Our target was a PKD domain-containing protein from Chitinophaga.

Target sequence: MKQVSLLLFLLLSACGKSERQDVDCPGESNAVKFDYVTDPANSRKVDYTISYTGDISITSITFDYGDGKTESLSVLTGSHTYAQPGVYIVKATLTLQNSTGVICAITPAKRVTIF

Starting minibinder: DLELQMMVMKLFLEIHREALEAAERYIDRIDPKVMADFIRDELDQLEQAERGVRSGNVVVKEKDREEILRQIETFKRKFKKLLRRAEAAQ

This is the structural model for those sequences.
Amino acid sequence: MKQVSLLLFLLLSACGKSERQDVDCPGESNAVKFDYVTDPANSRKVDYTISYTGDISITSITFDYGDGKTESLSVLTGSHTYAQPGVYIVKATLTLQNSTGVICAITPAKRVTIF
Amino acid sequence: DLELQMMVMKLFLEIHREALEAAERYIDRIDPKVMADFIRDELDQLEQAERGVRSGNVVVKEKDREEILRQIETFKRKFKKLLRRAEAAQ
Repeated sequence: MKQVSLLLFLLLSACGKSERQDVDCPGESNAVKFDYVTDPANSRKVDYTISYTGDISITSITFDYGDGKTESLSVLTGSHTYAQPGVYIVKATLTLQNSTGVICAITPAKRVTIF
Repeated sequence: DLELQMMVMKLFLEIHREALEAAERYIDRIDPKVMADFIRDELDQLEQAERGVRSGNVVVKEKDREEILRQIETFKRKFKKLLRRAEAAQ
């Protein structure tokens, strides 16, 4: 009966926006696309991809795969194999730094179902 | 474990049914670009699940397989119709 409110909340949270850091990243979340592809031969393996079309330097990317595992990388892709089926909230935190040294972060998120 | 797989499949279908209902409710009240991106993501998930079931990489109970595929196809059809509306509104 309250399922619509919970799922709507989860769907709105999946749109993600930058949280904290001293400077919000206005407009930069529109420059980020977070995609994934499940491996056709292994339904528990997912390849995640970040696409960024903005002008600001990305200094770090941290994937939180939603199963307790995290990975910090210097590239826009992450690959993860899940131990269990389930529904996971996957987050990628991008740390950006402009030419004047101002730092901000954005955290796109995806709901991923693993079978 | 087949039972765990079926629980996850049922949850997946419920999540997407509720997502479809939300899209239908808010199609004219949310930025069409945001709505279209949401729908494309839903379709991508449904297509990946459908391929998994058809190929056998996602195992489901034999008695439920046809109904699961029918539900996914129904969701895809309804989402595609909404996507065309959102794209036309841009």

Every structure and every effect on binding came from computational prediction, and none was measured.

The first design changed A to E at position 22, D to N at position 37 and V to I at position 58. Together, these substitutions improved predicted binding. In the binder's loop, I58 rested against target F115 as valine had, while binder E22 gained a hydrogen bond to target S5 and position 37 still made no lasting contact. The pose also shifted, so no single substitution could take the credit. This became the reference, the design to beat.

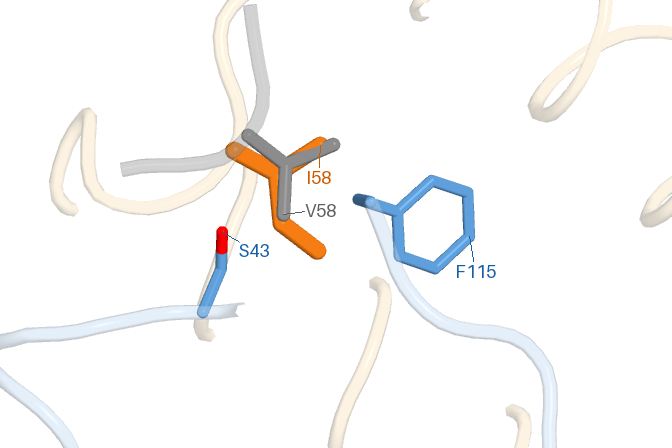
V to I at position 58 near target S43 and F115, with the old side chain gray, the new one orange and target residues blue. Dashes in these pictures mark polar contacts in a single prediction; the discussion ignores those that don't recur across predictions.

As far as predicted binding went, L to R at position 4 was neutral. On the binder's first helix, arginine kept leucine's contact with target P85 and added a hydrogen bond to target Q84. That bond apparently offered little, and the reference stood.

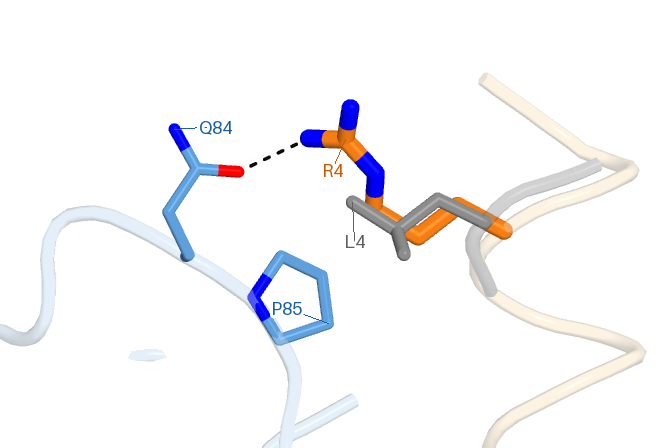
L to R at position 4, beside target Q84 and P85.

Next came I to V at position 15, which was predicted to underperform the reference. Isoleucine had reached from the first helix to target V87 and R111, but the shorter valine touched only R111. The lost hydrophobic contact probably mattered, and isoleucine stayed.

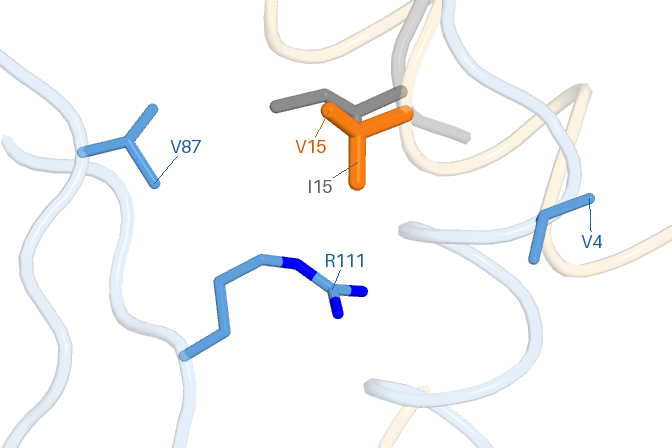
I to V at position 15, with target V4, V87 and R111.

Introducing Q to W at position 45, on the second helix, greatly impaired modelled binding. Glutamine had leaned on target Y36; tryptophan added a hydrogen bond there and reached target V112 and T113. However, binder Q48 lost its hydrogen bonds to the target backbone at Y36 and T38, as did binder N57 at D39. The bulky ring seemed to disturb its surroundings, and it was dropped.

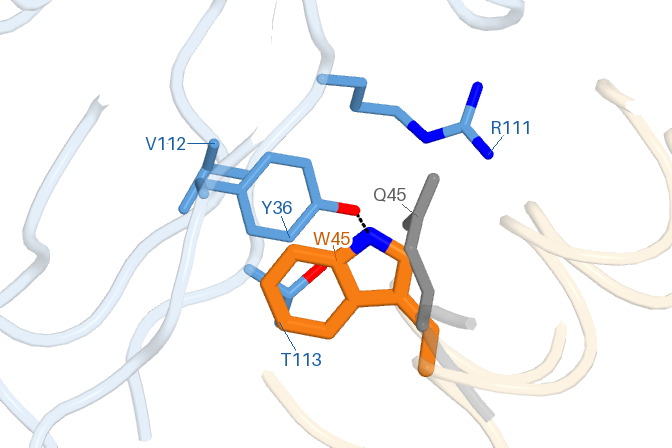
Q to W at position 45, among target Y36, R111, V112 and T113.

For computed binding, F to Y at position 38 with A to V at position 49 was beneficial, giving a new reference. Both sat on the second helix. Valine settled against target F115, which alanine had only grazed, while neither ring at position 38 held a contact. Better filling around F115 was a plausible cause, though valine was never tried alone.

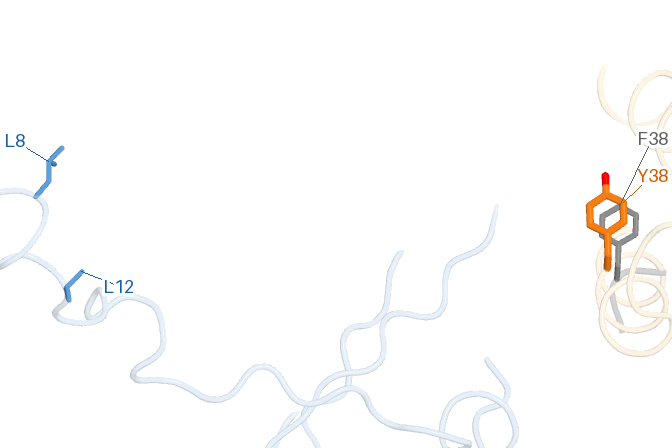
F to Y at position 38, with target L8 and L12.

A design with V to Q at position 8 and F to T at position 12 fell far below the reference in the predictions. On the first helix, glutamine hydrogen bonded to the target backbone at G86 and I114 but left P85, while threonine still touched target T113 and F115. Binder L11 and N57 lost contacts, and new ones formed with target L6. Making this hydrophobic patch polar was the likely cost, and neither substitution was kept.

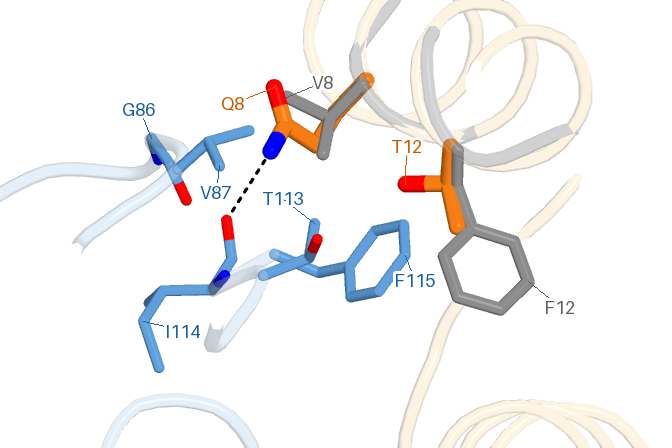
V to Q at position 8 and F to T at position 12 near target G86, T113, I114 and F115, with the old binder overlaid on the new pose.

Changing K to D at position 33 and Q to Y at position 48, both on the second helix, weakened predicted binding. Position 33 had no stable contact either way. Tyrosine lay against target T38 without glutamine's backbone hydrogen bonds, the pose moved, and binder N57 lost its bonds to target D39 and P40. Those losses may have explained the drop, and the reference remained.

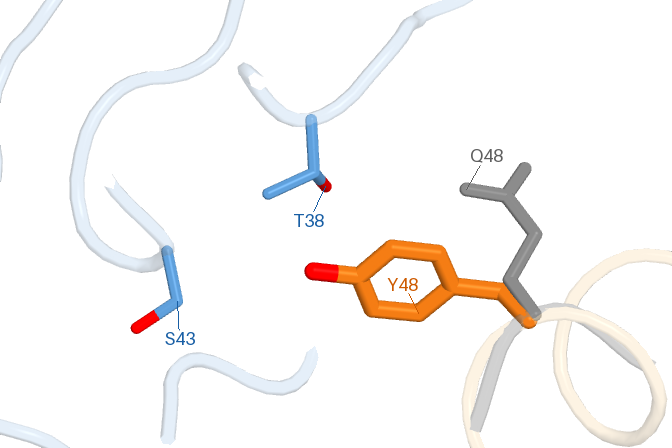
Q to Y at position 48 near target T38 and S43, with the old binder overlaid on the new pose.

In terms of expected binding, Q to M at position 5 with N to V at position 57 was neutral and was not adopted. Methionine, on the first helix, kept target F115 and also reached P85. Valine gave up asparagine's backbone hydrogen bonds along the target loop from D39 to S43 but still touched that loop. Either both substitutions were tolerated, or one offset the other.

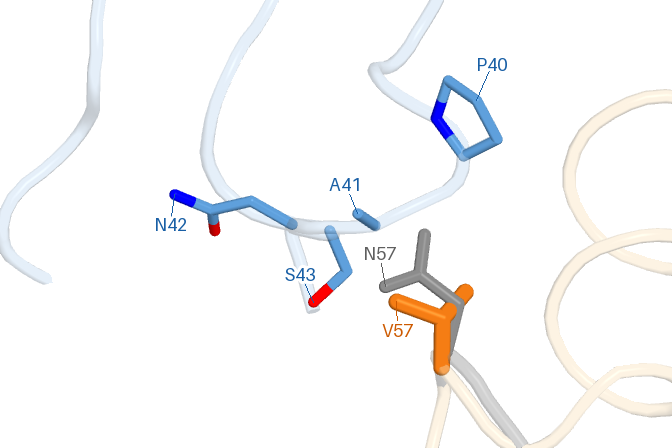
N to V at position 57 beside target P40 through S43, with the old binder overlaid on the new pose.

With Q to S at position 45, the binder was predicted to outperform the reference, and replaced it. Glutamine had contacted target Y36 and hydrogen bonded to the backbone of target R111, whereas serine merely brushed Y36. Contacts alone did not explain the gain. Recall the tryptophan, though: together, these results suggested that a small side chain let the second helix sit more comfortably.

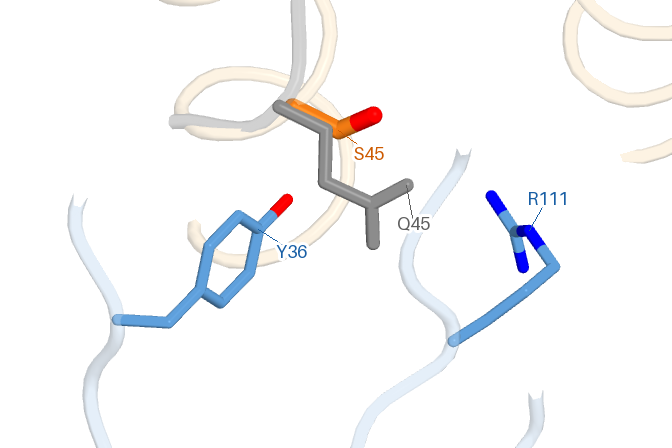
Q to S at position 45, with target Y36 and R111.

Combining E to D at position 42, N to R at position 57 and I to L at position 58 severely impaired computed binding, so all were discarded. Aspartate preserved the second helix's salt bridge to target R111, and leucine still met target F115. Arginine, however, lost the loop hydrogen bonds and touched only target P40, while binder V8 left target P85. Arginine was the natural suspect, but was not isolated.

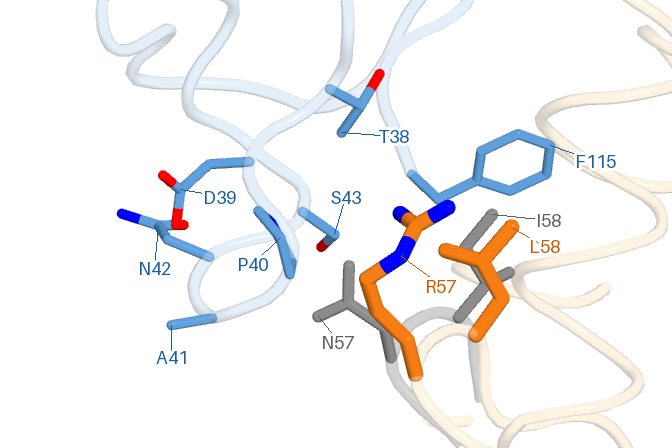
N to R at position 57 and I to L at position 58, with target T38 through S43 and F115.

For predicted binding, N to D at position 57 alone was detrimental, and asparagine stayed. Aspartate only skimmed target P40 and S43, and the backbone hydrogen bonds vanished. Although similar in shape, it lacked asparagine's donor group, and its negative charge probably sat poorly beside backbone carbonyls.

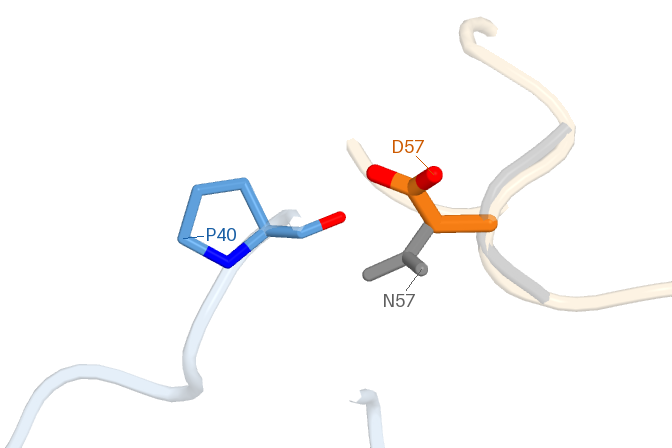
N to D at position 57 near target P40, with the old binder overlaid on the new pose.

Another design carried V to L at position 8, D to S at position 41 and E to K at position 42. Its predicted binding fell far short of the reference, and it was set aside. It could not be placed reliably on the target, so its contacts were unknown. Previously, binder V8 had nestled against target P85 and F115, and binder D41 and E42 had formed salt bridges with target K110 and R111. Lost charge pairing, crowding by leucine, or both could have been responsible.

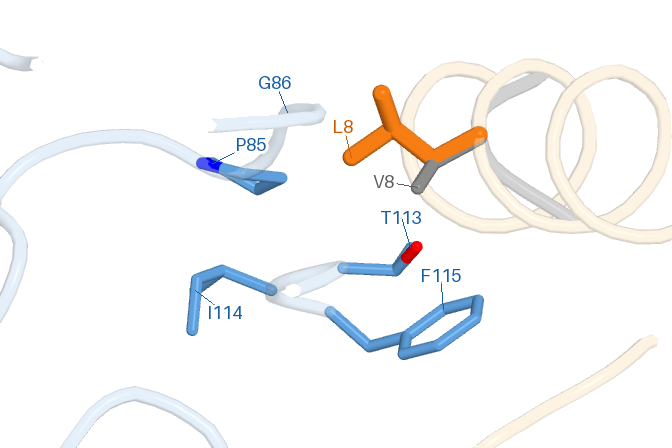
V to L at position 8 near target P85, G86 and F115, with the variant overlaid on the earlier pose.

Introducing L to F at position 11 had no appreciable effect on modelled binding, so leucine remained. It had reached from the first helix to target V87, whereas phenylalanine found no consistent partner. That contact therefore looked dispensable.

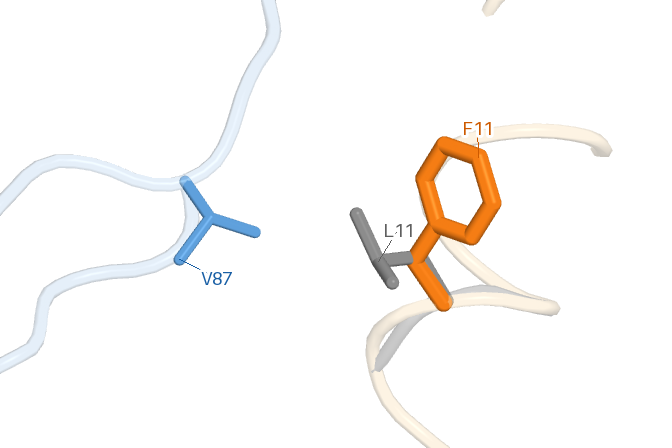
L to F at position 11, with target V87.

As for N to L at position 57, the predicted effect was neutral, and the reference held. In a shifted pose, leucine lay along target P40 through S43 without asparagine's hydrogen bonds. Nonpolar contact apparently could stand in for them, in keeping with the earlier valine design.

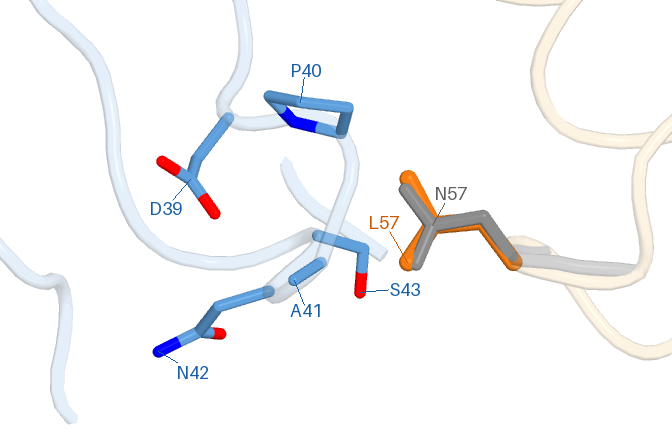
N to L at position 57 beside target D39 through S43, with the old binder overlaid on the new pose.

With F to I at position 12, V to I at position 49 and N to F at position 57, the binder was predicted to trail the reference badly. Binder I12 lost target F115, kept T113 and picked up V87 and R111; binder I49 still met F115. Phenylalanine lay on the target loop without hydrogen bonding, the pose moved, and binder Q48 lost its backbone bonds. The blame could not be apportioned, and nothing was carried forward.

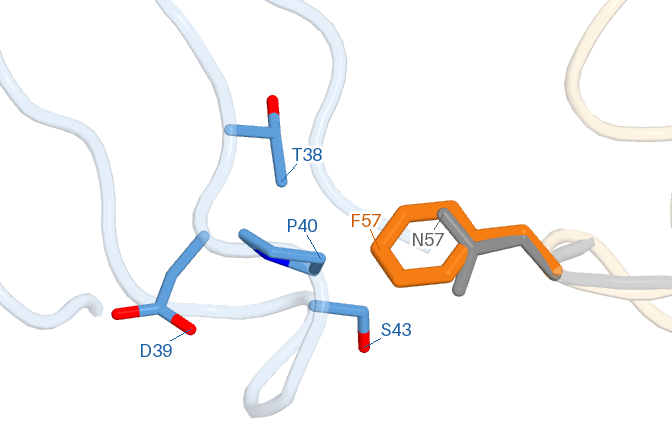
N to F at position 57 near target T38, D39, P40 and S43, with the old binder overlaid on the new pose.

Changing L to H at position 11 left expected binding about the same, and leucine was retained. Histidine maintained the contact with target V87, and binder Y38 gained one with target L6. Again, position 11 seemed permissive.

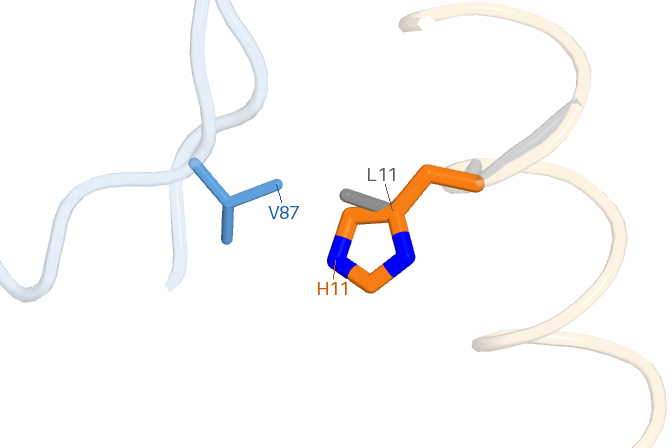
L to H at position 11 beside target V87, with the old binder overlaid on the new pose.

The best design overall was thus the one that introduced serine at position 45. It carried E22, N37, Y38, S45, V49 and I58, had a confidently modelled interface, and was predicted to bind far better than the starting minibinder.

Final sequence: DLELQMMVMKLFLEIHREALEEAERYIDRIDPKVMANYIRDELDSLEQVERGVRSGNIVVKEKDREEILRQIETFKRKFKKLLRRAEAAQ

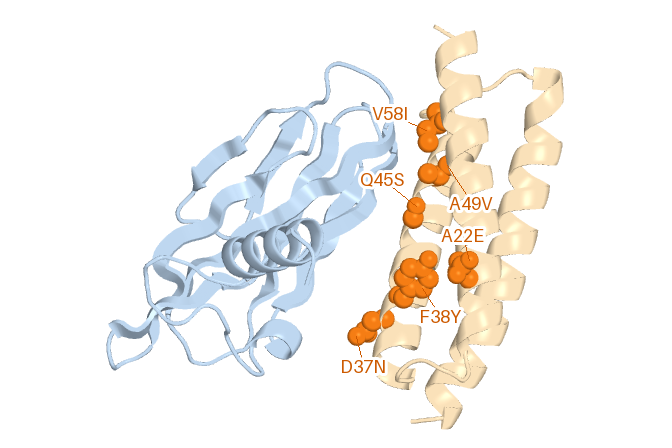
The final complex, with the target pale blue, the binder pale orange and side chains that differ from the start as orange spheres.

So what did this target want? The predictions favored a largely hydrophobic surface around target F115, supplied by binder V8, M9, F12, V49 and I58, with binder I15 long enough to reach target V87. The favored designs also kept acidic residues at binder positions 41 and 42 opposite target K110 and R111, and a glutamine at 48 bonding to the target backbone, although these were changed only in combinations. Binder position 45 did best small, position 57 accepted asparagine or leucine, and positions 4 and 11 tolerated what was tried. The predictions argued against shortening position 15, adding bulk at 45 or placing a charge at 57 and, less directly, against polar residues at 8 and 12 or giving up the salt bridges and the hydrogen bonds of Q48.